User: How does this 77-residue minibinder sit on its target, a peptidylprolyl isomerase?

Target: MALVDAQGMGTLEDGTEFDSSIPRGNPLTFTLGSGQVIKGWDQGLLGMCEGETRKLVIPPELAYGENGAPPKIPKSATLTFQVELIKIERKDEL

Starting design: SEEEELIEEFVENLFENQPEFRRDAMRLLEELRKKGKSKEEIVEEALEILKGEYSLFGHNPRILEEIKKRLRRELER

Folding the sequences together gives this model.
């Protein structure tokens, strides 16, 4: 597993920005692949290099599903993120 | 367990190194406390509001429970 610092901005299908506060200027630090972030990030950040920016289009099955995350994220919402991977720190697991 | 330790570190980082999240969490605890709600009502209501405002972190039960533990700790001093 790898510890990563990543930041980004999420938008809904209509372009509405729903989460610009956590990733702005303060990268989120998390262990990739461990369920600390939504599944779409755990899967979508695989193989990214430090400094890389990637656009993720995440179906609801890999985000918040049928329930959404009210009030900002509606039920069955597809989320678009622009993600920048700031740092990767691999644990040595040989 | 190692997974539980990783979750604890993630939540600690969320509170310590995400200033907007920390600010909003502390304000919610203060505002809800003024309304005279029980400690558990304050923690649960604050978590629900934070879930709606901060969607990137995983909303799985273990993450949510750890956030509640930290909120409870902050409320009790």
């Amino acid at each position: 597993m790898a510890l990563v610092d990543a930041q980004g901005m999420g938008t809904l299908e209509d372009g509405t920005e729903f989460d610009s506060s956590i990733p702005r200027g303060n990268p989120l630090t998390f262990t990739l692949g461990s369920g600390q972030v939504i599944k779409g990030w755990d899967q979508g950040l695989l193989g990214m290099c430090e400094g890389e920016t990637r656009k993720l289009v995440i179906p609801p099955e890999l985000a918040y599903g049928e329930n959404g995350a009210p009030p900002k994220i509606p039920k069955s919402a597809t989320l678009t993120f622009q993600v920048e991977l700031i740092k990767i720190e691999r644990k040595d697991e040989l | 367990s190692e997974e539980e330790e990783l979750i604890e570190e993630f939540v600690e980082n969320l509170f310590e190194n995400q200033p907007e999240f920390r600010r909003d969490a502390m304000r919610l605890l203060e505002e809800l406390r003024k309304k005279g709600k029980s400690k558990e009502e304050i923690v649960e209501e604050a978590l629900e509001i934070l879930k709606g405002e901060y969607s990137l972190f995983g909303h799985n039960p273990r993450i949510l429970e750890e956030i509640k533990k930290r909120l409870r700790r902050e409320l009790e001093r």

Advisor: The structures and binding effects here all come from computational prediction, not measurement. The binder relies mainly on helix 1 and the loop between helices 3 and 4. From helix 1, F10 rests against target L28, F30 and Q36. From the loop, L56 reaches target L28, W41 and F81, while the backbone hydrogen-bonds to target Q36, I38 and Y64. Binder Q18 and E53 add polar links.

User: Binder Y54, in that loop, lies against target I22. What does Y54E do?

Advisor: Predicted binding is essentially unchanged, so the start remains the working design. The glutamate only grazes target S20, which suggests that the tyrosine's packing is dispensable.

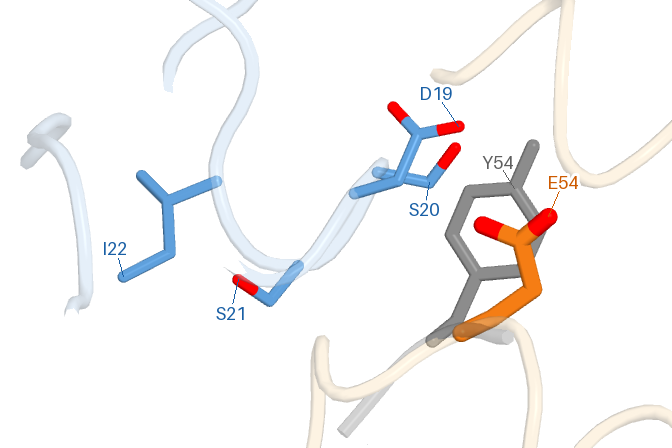
Y54E, with the old side chain gray, the new one orange, and target D19, S20, S21 and I22 blue. Throughout, dashed lines are the polar contacts of just the one model drawn; only those that persist from model to model count as bonds in the text.

User: Loop residue F57 only brushes target Q36, V37 and Y64. What about F57A?

Advisor: Predicted affinity falls sharply, and no reliable binding arrangement emerges. Such light contacts don't explain the loss; perhaps the ring holds the loop in shape.

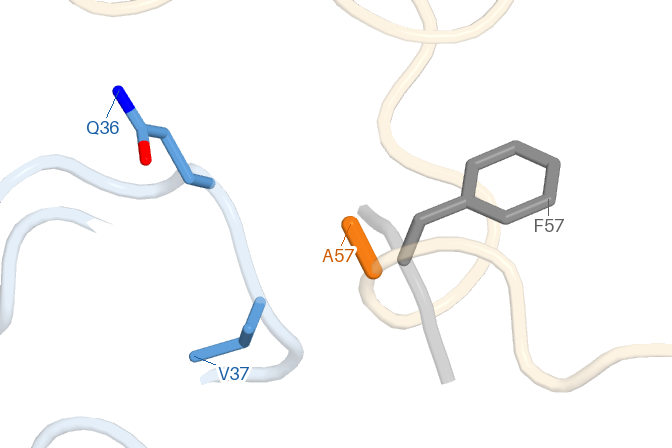
F57A beside target Q36 and V37.

User: In helix 1, the backbone of L6 hydrogen-bonds to target Q36. How does L6R fare?

Advisor: Computed binding goes up, and this becomes the working design. Arginine keeps that bond and adds packing against target T31. The binder shifts: its E9 forms a salt bridge with target R90, its L56 trades target F81 for I22, and its H59 leaves target Y64. The gain may reflect both the longer side chain and the new seating.

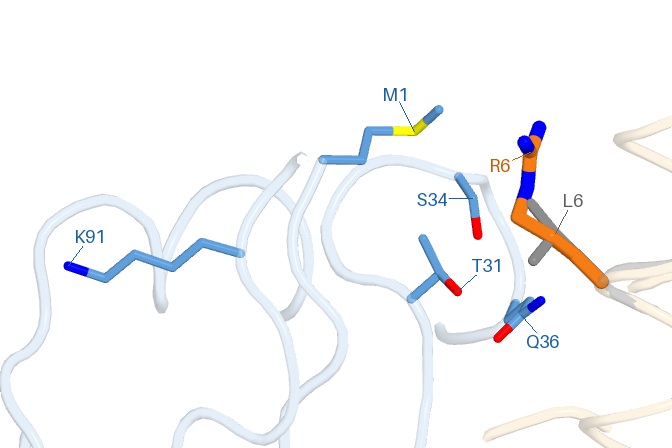
L6R with target M1, T31, S34, Q36 and K91.

User: Q18, in the loop after helix 1, hydrogen-bonds to the backbone of target N26 and P27. And Q18N?

Advisor: This is expected to be a much weaker binder, and it cannot be placed with confidence. Asparagine has the same amide on a chain one carbon shorter, probably too short to make those bonds.

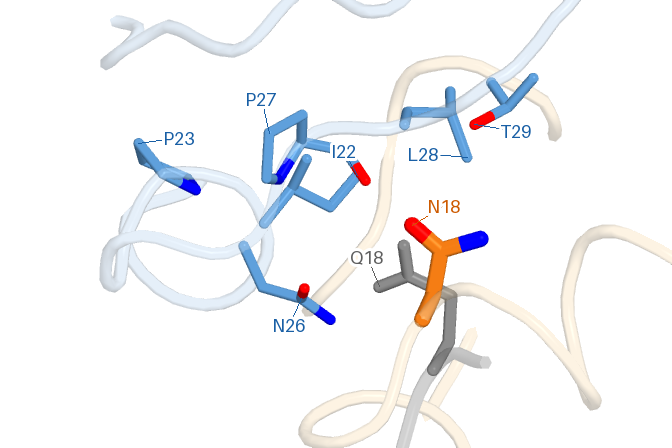
Q18N near target I22, P23, N26 and P27.

User: What about I7D/A46S/I49V? I7, in helix 1, skims target Q36, while A46 and I49, in helix 3, have no lasting target contact.

Advisor: Predicted affinity rises, and all three mutations join the working design. D7 hydrogen-bonds to target Q36, binder R62 bonds to the backbone of target S34, and binder H59 returns to target Y64. A polar partner for target Q36 is a plausible cause, but this design doesn't isolate it.

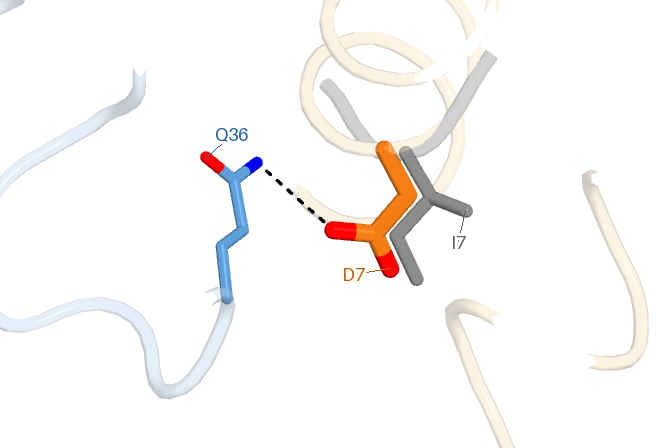
I7D beside target Q36.

User: With D7 bonded to target Q36, what does D7P do?

Advisor: Computed binding drops steeply, so D7 stays. Proline makes no stable target contact, and binder R62 loses its bond to target S34. Besides removing a hydrogen-bonding side chain, proline probably distorts helix 1.

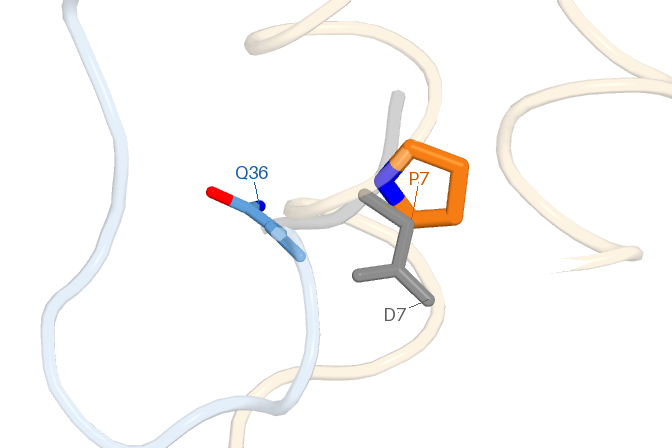
D7P beside target Q36.

User: Loop residue H59 leans on target Y64. How about H59Y?

Advisor: Predicted binding is greatly reduced. Tyrosine still meets target Y64, but the binder moves, its R6 losing the bond to target Q36 and its L56 leaving target I22. The larger ring may fit only by displacing other parts of the interface.

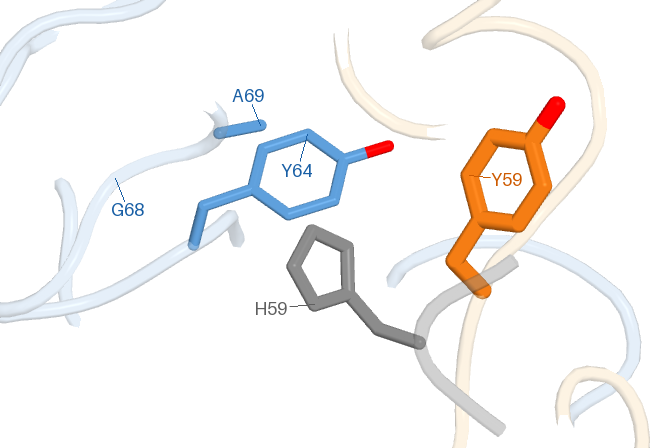
H59Y with target Y64, G68 and A69.

User: E53, in helix 3, forms a salt bridge with target K72. What happens with E53Y?

Advisor: Predicted affinity falls. Tyrosine lies against the lysine, but that packing apparently cannot replace the pairing of opposite charges.

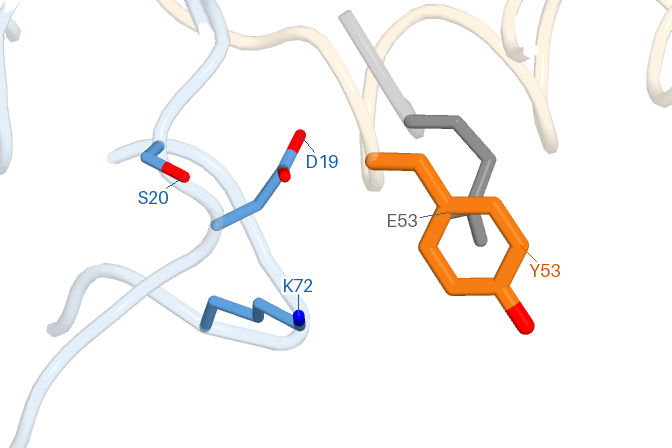
E53Y with target D19, S20 and K72.

User: N17, at the end of helix 1, has only a glancing contact with target N26. And N17K?

Advisor: Predicted binding is improved, and the mutation is carried forward. Lysine lightly touches target N26, T29 and E89, and binder N13 settles against target T29. Attraction to the negative target E89 may help, although no steady salt bridge appears.

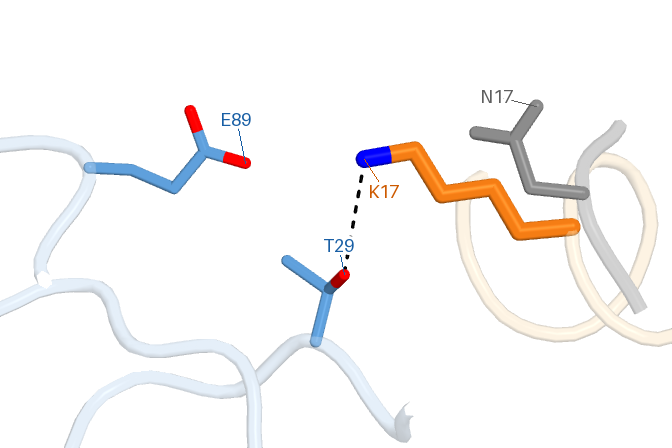
N17K near target T29 and E89.

User: What of R6A/S55V/G58I? R6 now contacts target M1 and T31 as well as Q36. In the loop, the backbone of S55 bonds to target Y64, and that of G58 to the backbone of target Q36.

Advisor: Computed binding goes down. V55 gains packing against target F18, Y64, A69 and I73, but A6 keeps only its backbone bond, and I58 has no lasting contact. The losses seem to outweigh the gain, though no single mutation can be blamed.

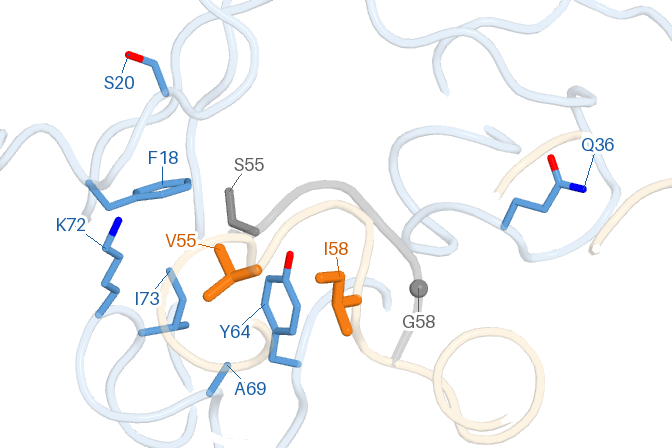
S55V/G58I among target F18, Q36, Y64, A69 and I73.

User: And E9K/Q18N/G52A? E9 pairs with target R90, Q18 bonds to target N26 and P27, and G52, in helix 3, skims target A69 through K72.

Advisor: Predicted affinity falls a long way. K9 loses the salt bridge, N18 only brushes target P23, N26 and P27, and A52 makes no stable contact. Q18N was very costly alone and may suffice to explain this, though lysine facing arginine is also likely to be unfavorable.

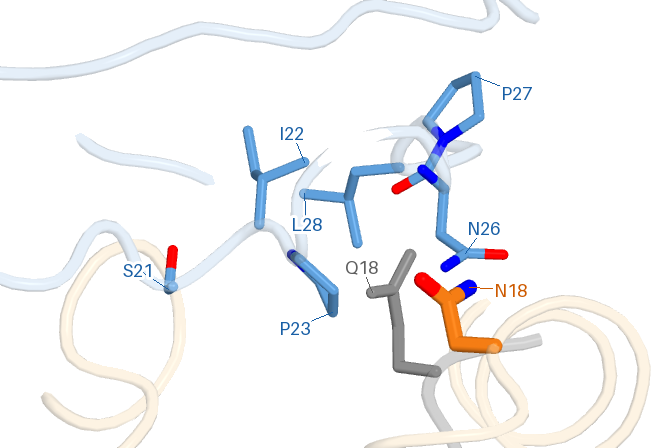
Q18N with target P23, N26, P27 and L28.

User: V49 has no regular contact with the target. What does reverting it with V49I do?

Advisor: Computed binding stays about level, and the working design keeps V49. Isoleucine doesn't engage the target either, so the earlier gain from I7D/A46S/I49V probably owes little to this position.

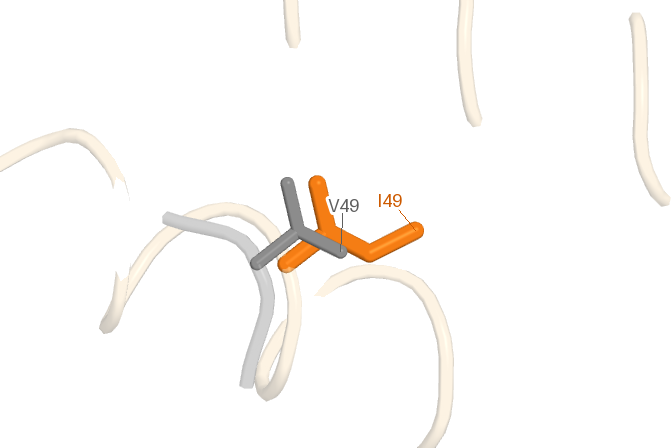
V49I, with no target residue close enough to draw.

User: How does R6Y/D7H/K17Y fare? R6 contacts target M1, T31 and Q36, D7 bonds to target Q36, and K17 grazes target N26, T29 and E89.

Advisor: It is expected to be a far weaker binder. Y6 loses target T31, H7 keeps the bond to target Q36 and adds S34, and Y17 only skims target N26. Binder E9, N13 and R62 also lose their links to the target, suggesting a broad disturbance that can't be assigned to one mutation.

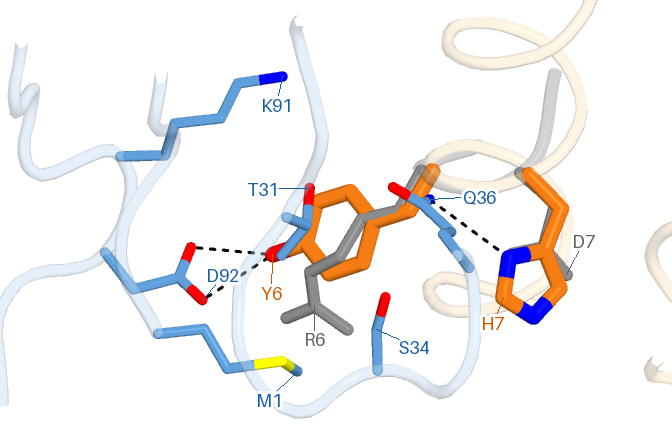
R6Y/D7H with target M1, T31, S34 and Q36.

User: What about K17Y alone, replacing the lysine that grazes target N26, T29 and E89?

Advisor: Predicted binding is reduced, though less than with all three mutations. Tyrosine finds no steady partner, binder N13 leaves target T29, and binder G58 loses its bond to target Q36. This fits the idea that positive charge helps at position 17.

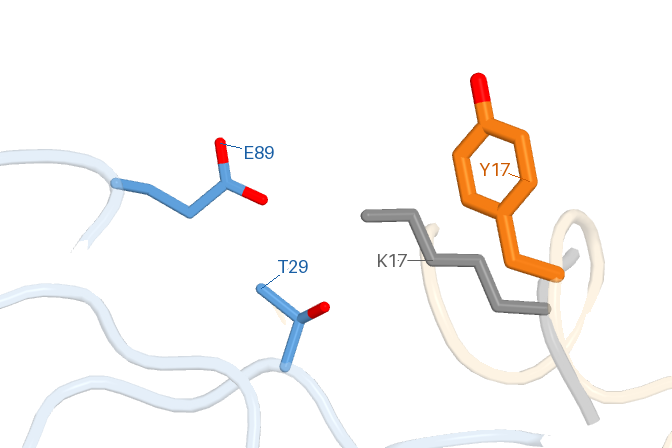
K17Y near target T29 and E89.

User: I63, in helix 4, rests against target Q36. What does I63Q do?

Advisor: Computed binding goes down. Glutamine keeps the packing and bonds to the backbone of target Q36, but binder D7 loses its own bond to that residue. An extra polar group may upset the existing network, and it is costly to remove from water.

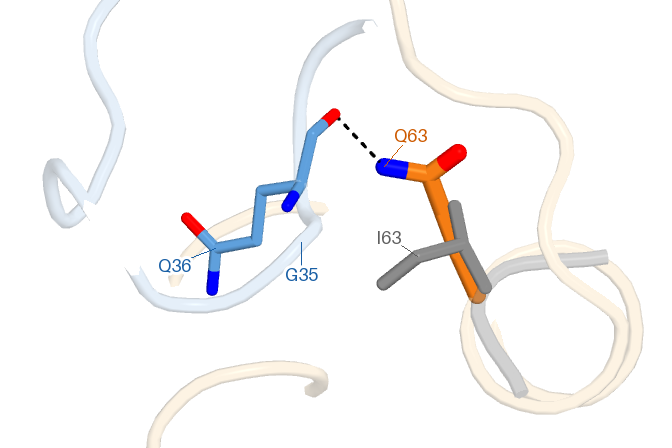
I63Q beside target G35 and Q36.

User: Returning to H59 and its contact with target Y64, what about H59F?

Advisor: Predicted affinity falls sharply. Phenylalanine hardly touches target Q36 and Y64, and binder E9, N13 and L56 lose target R90, T29 and L28, respectively. Together with H59Y, this suggests the site prefers histidine's smaller, polar ring.

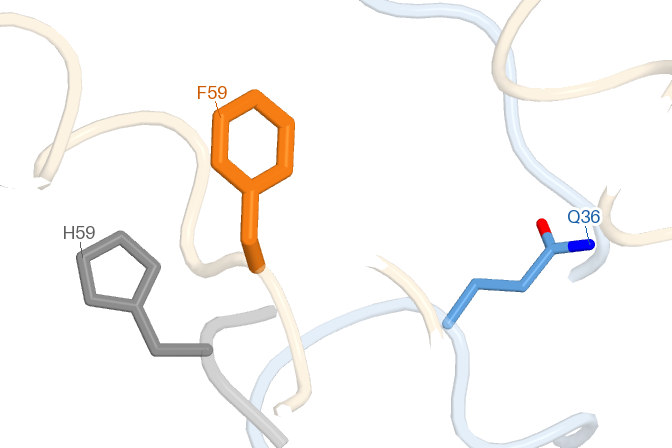
H59F near target Q36, with the old binder laid onto the new pose.

User: G52 sits lightly against target A69 through K72. And G52D?

Advisor: Predicted binding is about the same, so G52 stays. Aspartate only brushes target P70. Elsewhere, binder K17 gains a salt bridge with target E89 while binder G58 loses its bond to target Q36, and such exchanges may cancel out.

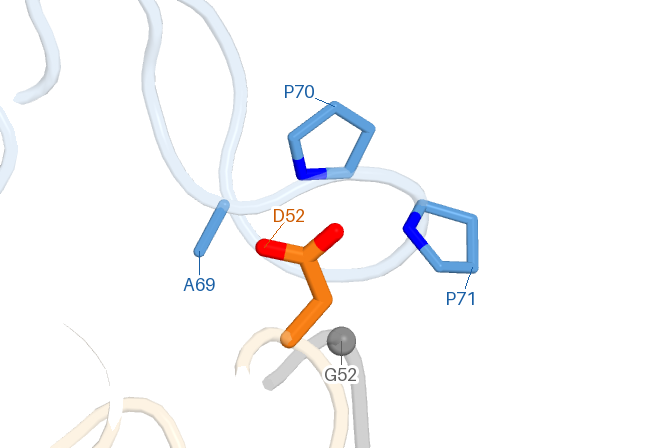
G52D beside target A69, P70 and P71.

User: F10, in helix 1, covers target L28, F30 and Q36. What happens with F10G?

Advisor: The result is expected to be a weaker binder. Glycine scarcely reaches target T29 and Q36, and binder D7 loses its bond to target Q36. Removing the ring probably uncovers a hydrophobic patch, and glycine may also loosen the helix.

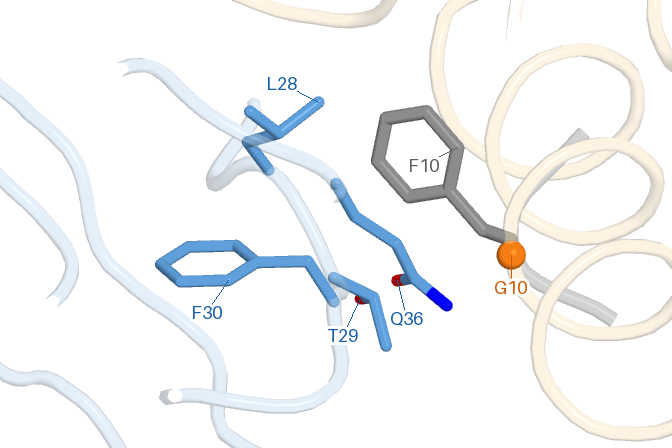
F10G with target L28, T29, F30 and Q36.

User: Which design is best overall, and what does this target want from a binder?

Advisor: The best carries L6R/I7D/N17K/A46S/I49V. Its interface is confidently modelled, and its predicted binding is much improved over the start.

Its sequence: SEEEERDEEFVENLFEKQPEFRRDAMRLLEELRKKGKSKEEIVEESLEVLKGEYSLFGHNPRILEEIKKRLRRELER

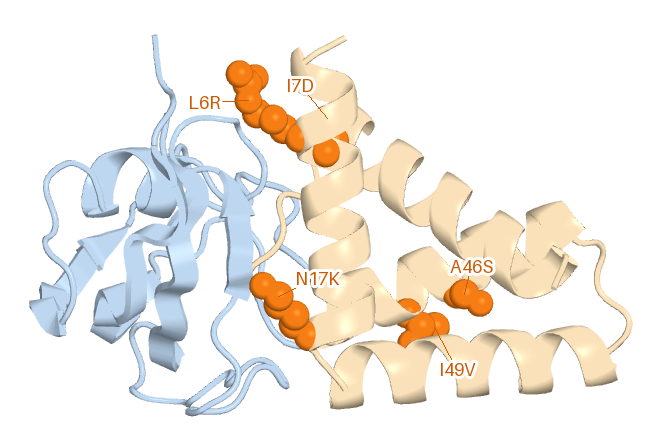
The final complex, with the target pale blue, the binder pale orange and the side chains that differ from the start as orange spheres.

The predictions favor a binder that surrounds target Q36, with backbone bonds from positions 6 and 58, a hydrogen-bonding side chain such as aspartate at 7, and nonpolar packing from F10 and I63. Binder F10 and L56 cover the hydrophobic surface around target L28, and position 18 needs glutamine's reach to the target backbone. Around these, the predictions favor arginine at 6 and complementary charges: binder E53 for target K72, probably E9 for target R90, and perhaps K17 near target E89.

In the binder's loop, they favor keeping F57, despite its light contacts, and histidine at 59. Positions 49, 52 and 54 tolerate the single mutations tried. The changes to avoid are proline at 7, glycine at 10, a shorter amide at 18, tyrosine at 17 or 53, larger rings at 59 and glutamine at 63.